# Nanobody design against Beggiatoa small protein A

The target is small protein A (TmRNA-binding) from Beggiatoa: MIRHFFLTLVFMFGLTACGGSPINQANYDKIADDMPYSEVVKILGEPTRKDSSGINVGGFGLSGTEAEWEVEGIKINVVFVNDKVKIKNFKKQ

The starting nanobody, numbered sequentially along its chain, is: QVQLQESGGGLVQAGGSLRLSCTASGRTLNNYIMGWFRQAPGKDREFVAAIFWSDGSTDNAGSVKGRFTISRDNAKNTVYLQMNSLKPEDTAVYYCAARRLLAGSISGGIVYWGQGTQVTVSS

The predicted pose of the binder on its target:
Amino acid sequence: MIRHFFLTLVFMFGLTACGGSPINQANYDKIADDMPYSEVVKILGEPTRKDSSGINVGGFGLSGTEAEWEVEGIKINVVFVNDKVKIKNFKKQ
Amino acid sequence: QVQLQESGGGLVQAGGSLRLSCTASGRTLNNYIMGWFRQAPGKDREFVAAIFWSDGSTDNAGSVKGRFTISRDNAKNTVYLQMNSLKPEDTAVYYCAARRLLAGSISGGIVYWGQGTQVTVSS
Repeated sequence: MIRHFFLTLVFMFGLTACGGSPINQANYDKIADDMPYSEVVKILGEPTRKDSSGINVGGFGLSGTEAEWEVEGIKINVVFVNDKVKIKNFKKQ
Repeated sequence: QVQLQESGGGLVQAGGSLRLSCTASGRTLNNYIMGWFRQAPGKDREFVAAIFWSDGSTDNAGSVKGRFTISRDNAKNTVYLQMNSLKPEDTAVYYCAARRLLAGSISGGIVYWGQGTQVTVSS
């Protein structure tokens, strides 16, 4: 009886921990300066939003892209210059 | 605020070279893109080259790739545009520009512009 309760609690807790979004602090910390966009997508998945037109004002042609990954309560923004991470930001509500 | 001052424009023969300079003042340039744009009479302003200040990463428009090189001098807060193998179609007013990159900012951050310097390439 007690062992069954313990296993049930661990299973429920473990499923919650393992089933989370890839958009989290641990994966954010894996994003390194100069990392290519494709490698960031391997870590975080496809972005929620991607805005290359944000550099279009004034015509700056560094292939500057801001990509945003958003789930409930967490937002990760990464700015890429020439396909390489230069700025990253993690925000938690 | 960032103030930009261009210099180095002038008249040059086709095949010649010029170096433009743009000195920035008013703020540290961390996380700024600085660059050069040009506008020929009757045409839209077009991108020429840009540099990310923090690490010196660069990009050039395809039309000037291999002929123009952008660079920076951190100590002088200055970007340069080395223009080689100049052609009459490079004739334009060249503008220095600067923009801060901020993660989590929607595009439309302020772009600072210089007053422009004329480059004329005669055949």

All structures and binding effects described here are computed predictions, not laboratory measurements.

1. The starting nanobody serves as the template, the best design so far, and receives A50L, G104I and S105R. Binder A50 rests on target L62, the G104 backbone hydrogen-bonds to target E66, and S105 grazes that glutamate. Predicted binding is reduced. No reliable pose emerges, so contacts cannot show which replacement is responsible.

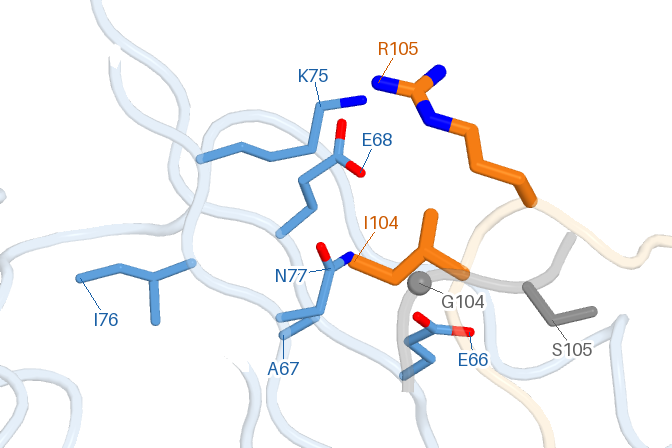
G104I and S105R on the earlier pose near target E66, E68 and N77, with old side chains gray, new ones orange and target residues blue. Dashes in these pictures mark polar contacts in a single prediction; a bond that most other predictions lack is treated as absent in the text.

2. This design combines S57R, G104L and S105G. Binder S57 lightly touches target L62 and N82, while G104 and S105 meet target E66. The set is predicted to be harmful, and its placement is uncertain. Both designs so far replace G104, whose backbone may need glycine's flexibility, but neither isolates it.

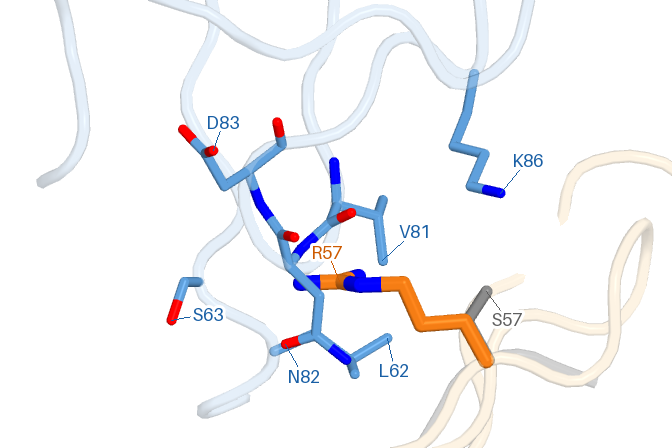
S57R laid onto the earlier pose, near target L62, N82 and K86.

3. F52G, A97P and R99P come together. Binder F52 lies against target V81 and K86, A97 meets target F60, and R99 hydrogen-bonds to the backbone of target G54. Predicted affinity falls, with no dependable pose. Losing an aromatic ring or constraining CDR3 with two prolines could each contribute.

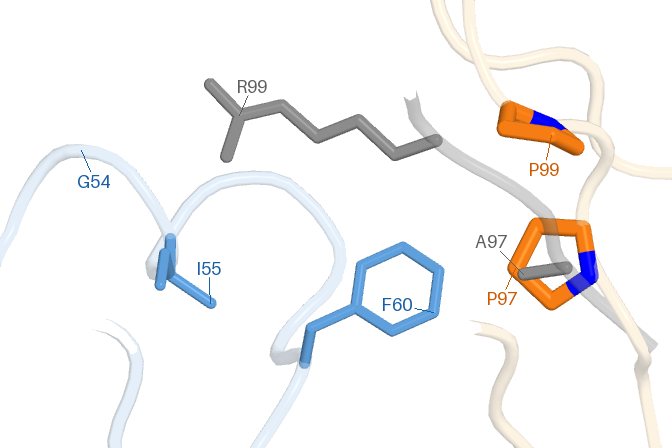
R99P and A97P laid onto the earlier pose, with target G54, I55 and F60.

4. G108P alters a CDR3 residue that has no consistent contact with the target. Predicted binding is essentially unchanged, and the template stays. The pose is too uncertain to say what the proline does.

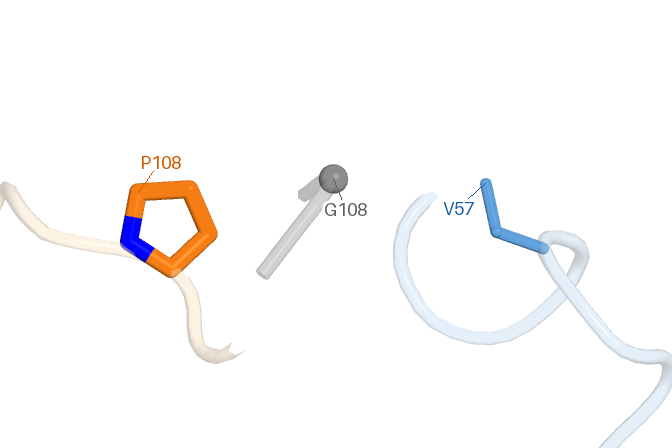
G108P laid onto the earlier pose, with target V57.

5. The replacements are M34L, R99V and A103H. Binder M34 grazes target F60, R99 bonds to the backbone of target G54, and A103 sits against target I87. Together they are predicted to be roughly harmless, but are not kept. There is no trustworthy pose to explain this tolerance.

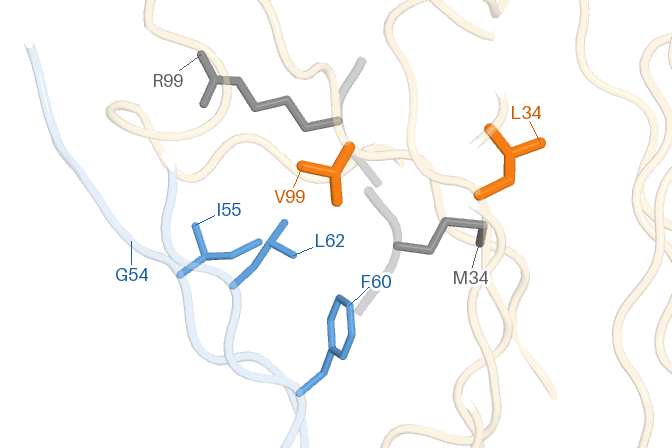
R99V and M34L, with target G54, I55, F60 and L62.

6. I33Y, F52W and A103P change one residue in each CDR. Binder I33 touches target F60 and L62, F52 touches target V81 and K86, and A103 touches target I87. Predicted binding is improved, and this becomes the template. In a shifted pose, Y33 adds target V81 and K86 to its contacts, W52 covers target K86 and I87, and P103 stays on target I87. Binder D59 gains a hydrogen bond to target N82, while R99 loses its own to target G54. The larger rings may cover the nonpolar surface more fully, though no single replacement can be credited.

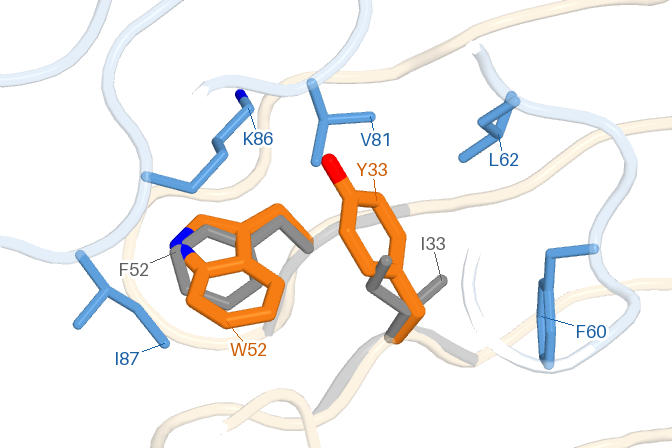
I33Y and F52W near target F60, L62, V81, K86 and I87, with the old binder laid onto the new pose.

7. Next come D55N, R99Y and G108Q. Binder D55 sits near the like charges of target D33 and D34, R99 lies against target G58 and F60, and G108 has no steady partner. Predicted affinity rises, and all three join the template. The pose moves: N55 hydrogen-bonds to target D34, Y99 rests on target I55 and V57, and Q108 still lacks a partner. Relief of charge repulsion and better hydrophobic packing are both plausible causes.

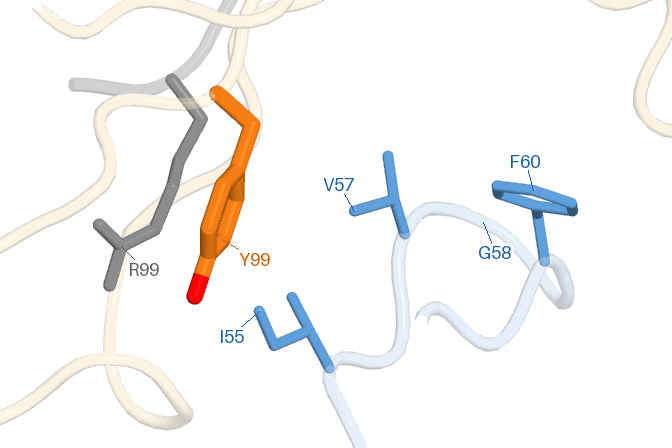
R99Y, with target I55, V57, G58 and F60.

8. This design carries D59I, Y99I and P103L. Binder D59 now only brushes target N82, Y99 covers target I55 and V57, and P103 meets target V79 and I87. Predicted binding is reduced. I59 reaches target L62, I99 keeps only target V57, and L103 trades target V79 for N89. Binder L101 also loses target V79 and V81, so looser CDR3 packing on the strands may outweigh the gains.

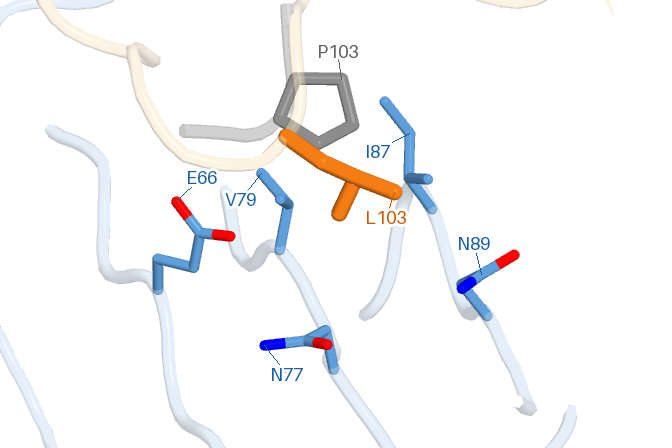
P103L, with target V79, I87 and N89.

9. N31I replaces a CDR1 asparagine that lies against target I87. Predicted affinity falls sharply. I31 finds no stable contact, and as the pose shifts, binder Y99 leaves target I55 while binder F37 and V111 leave target V57. The asparagine seems to help position the binder, and a hydrophobic neighbor evidently does not guarantee that a hydrophobic replacement will fit.

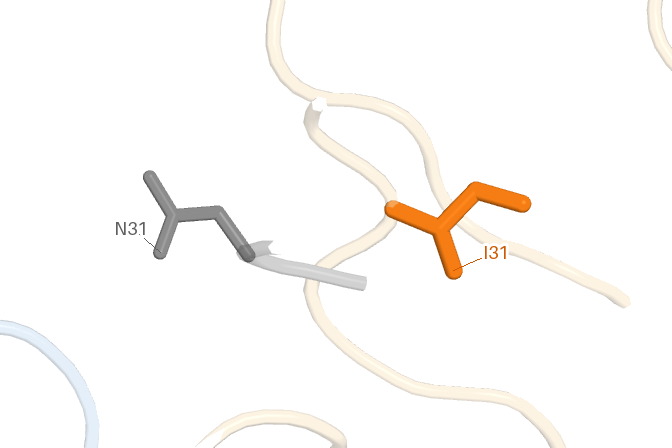
N31I, with the old binder laid onto the new pose and no target residue near enough to draw.

10. S57I, Y99K and G104R are made together. Binder S57 skims target D34, K84 and K86, Y99 rests on target I55 and V57, and the G104 backbone bonds to target E66. The combination is predicted to be very harmful and gives no reliable pose. Lysine may suit the nonpolar patch poorly, and arginine may not fit in glycine's place.

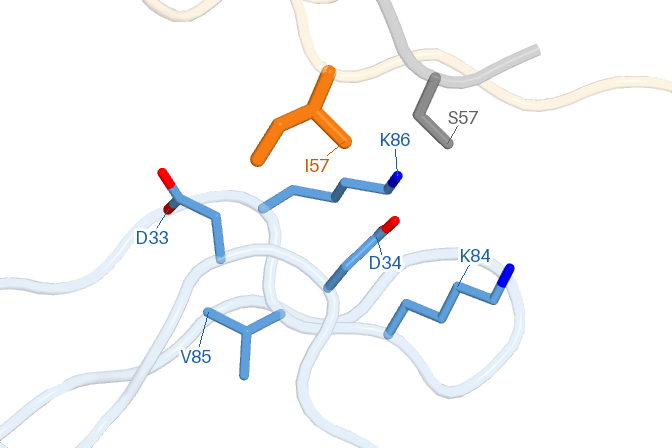
S57I, with target D33, D34, K84 and K86.

11. The template receives Y33G, S105V and S107R. Binder Y33 contacts target L62 and V81, S105 grazes target E66, and S107 brushes target S53, G54 and I55. Predicted binding is greatly reduced. The binder cannot be placed with confidence, so lost aromatic packing is only one possible cause.

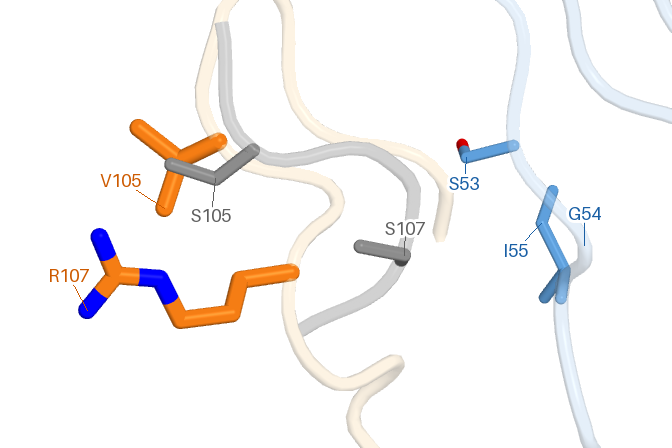
S107R and S105V laid onto the earlier pose, with target S53, G54 and I55.

12. A50F changes a CDR2 alanine that has no steady target contact in the current template. Predicted affinity rises substantially, and the replacement is carried forward. F50 lies against target V57 and F60, although binder Y33 loses target L62. The ring probably fills a hydrophobic space that alanine cannot span. Leucine here in design 1 comes with other replacements and an earlier template, so it is not a direct comparison.

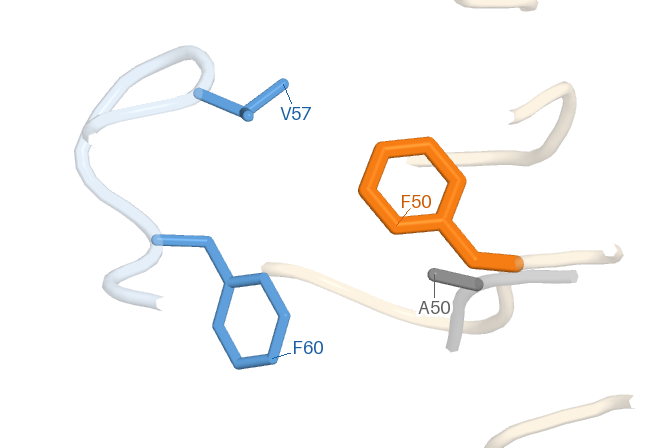
A50F, with target V57 and F60.

13. Y99R restores the starting residue where tyrosine contacts target I55 and V57. The reversal is predicted to be strongly harmful. R99 keeps both contacts, adds target F60 and hydrogen-bonds to the backbone of target I55. However, binder F50 exchanges target V57 for L62, and binder L101 loses target V79 and V81. Disturbed packing elsewhere, or a charge on a nonpolar patch, may cost more than the new contacts return.

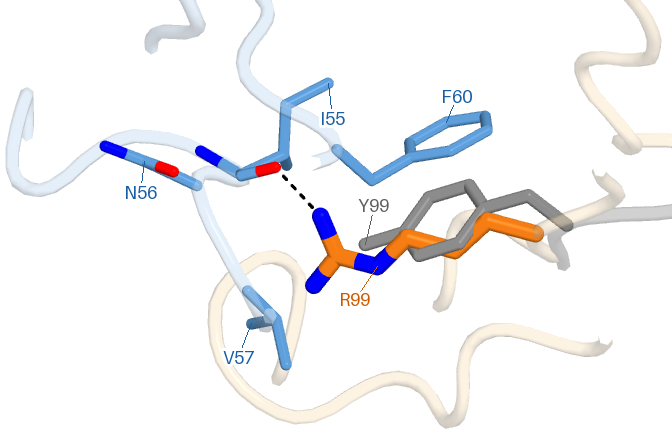
Y99R, with target I55, N56, V57 and F60.

14. This design has N55T, D59Y and Y99F. Binder N55 bonds to target D34, D59 grazes target N82, and Y99 covers target I55 and V57. Predicted affinity falls steeply. T55 keeps the bond, F99 keeps both contacts, and both Y59 and F99 reach target F60. Binder S57 loses a hydrogen bond that the template makes to target K86, but the contacts do not readily explain so large a drop.

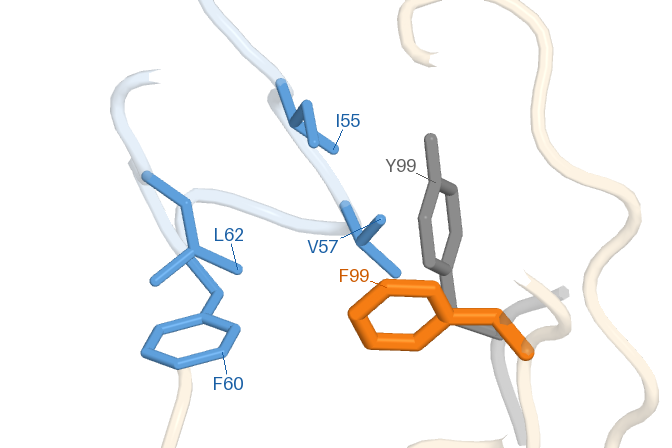
Y99F, with target I55, V57, F60 and L62.

15. The replacements are W52R, S57K and P103G. Binder W52 lies on target K86 and I87, S57 bonds to target K86, and P103 meets target V79 and I87. Predicted binding is much reduced, and no dependable pose results. Two positive charges near target K86 may repel it, while glycine may loosen CDR3.

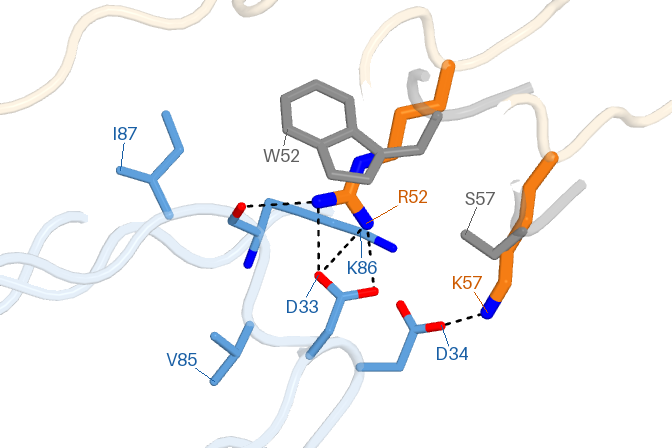
W52R and S57K, with target D33, D34, K86 and I87.

16. Y33F, L101A and S105I are combined. Binder Y33 touches target V81, L101 spans target V79, V81 and I87, and S105 skims target E66. They are predicted to be very harmful together. In a shifted pose, F33 touches target V81 and K86, A101 scarcely reaches leucine's partners, and I105 has no steady contact. Binder F50 and Y99 leave target V57, and N55 loses its bond to target D34. Shortening L101 is a likely contributor, though it is not tested alone.

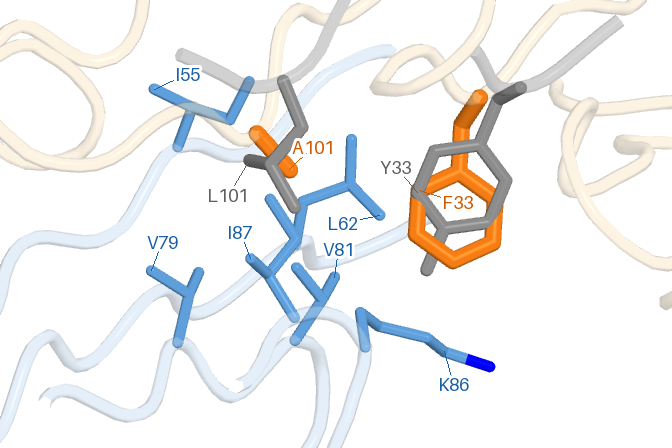
L101A and Y33F, with target V79, V81, K86 and I87.

Design 12 is the best overall, with predicted binding greatly improved over the start. It carries I33Y, A50F, F52W, D55N, R99Y, A103P and G108Q: QVQLQESGGGLVQAGGSLRLSCTASGRTLNNYYMGWFRQAPGKDREFVAFIWWSNGSTDNAGSVKGRFTISRDNAKNTVYLQMNSLKPEDTAVYYCAAYRLLPGSISQGIVYWGQGTQVTVSS

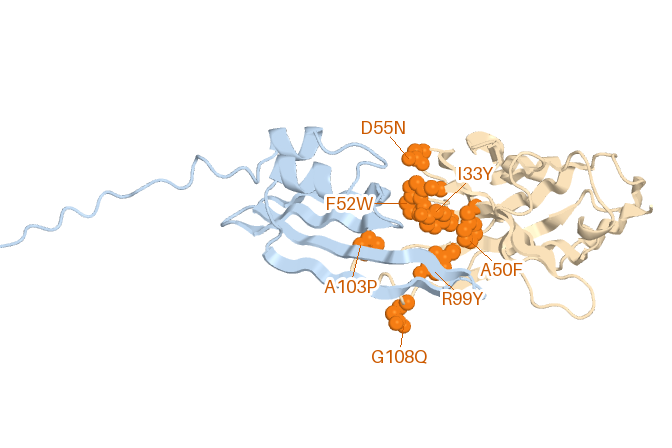
The final complex, with the target pale blue, the binder pale orange and side chains that differ from the start as orange spheres.

The predictions favor a binder that covers two hydrophobic patches, as this confidently modelled interface does. Target I55, V57 and F60 take the aromatic rings of binder F37, F47, F50 and Y99, helped by V111. Target V79, V81 and I87 take binder Y33, W52, L101 and P103, a mix of large rings and aliphatic side chains, with I106 alongside. Single replacements give the clearest evidence, favoring phenylalanine over alanine at binder position 50, tyrosine over arginine at 99, and asparagine over isoleucine at 31.

Around these patches, the predictions favor small, neutral hydrogen-bonding partners: binder N55 for target D34, binder S57 for target K86, and the backbone of binder G104 for target E66. On the weaker evidence of combined replacements, they argue against an acidic residue near target D33 and D34, basic residues near target K86, bulk at binder position 104, and small side chains at 33, 52 or 101. An added contact appears most useful when both patches stay covered and these hydrogen bonds survive.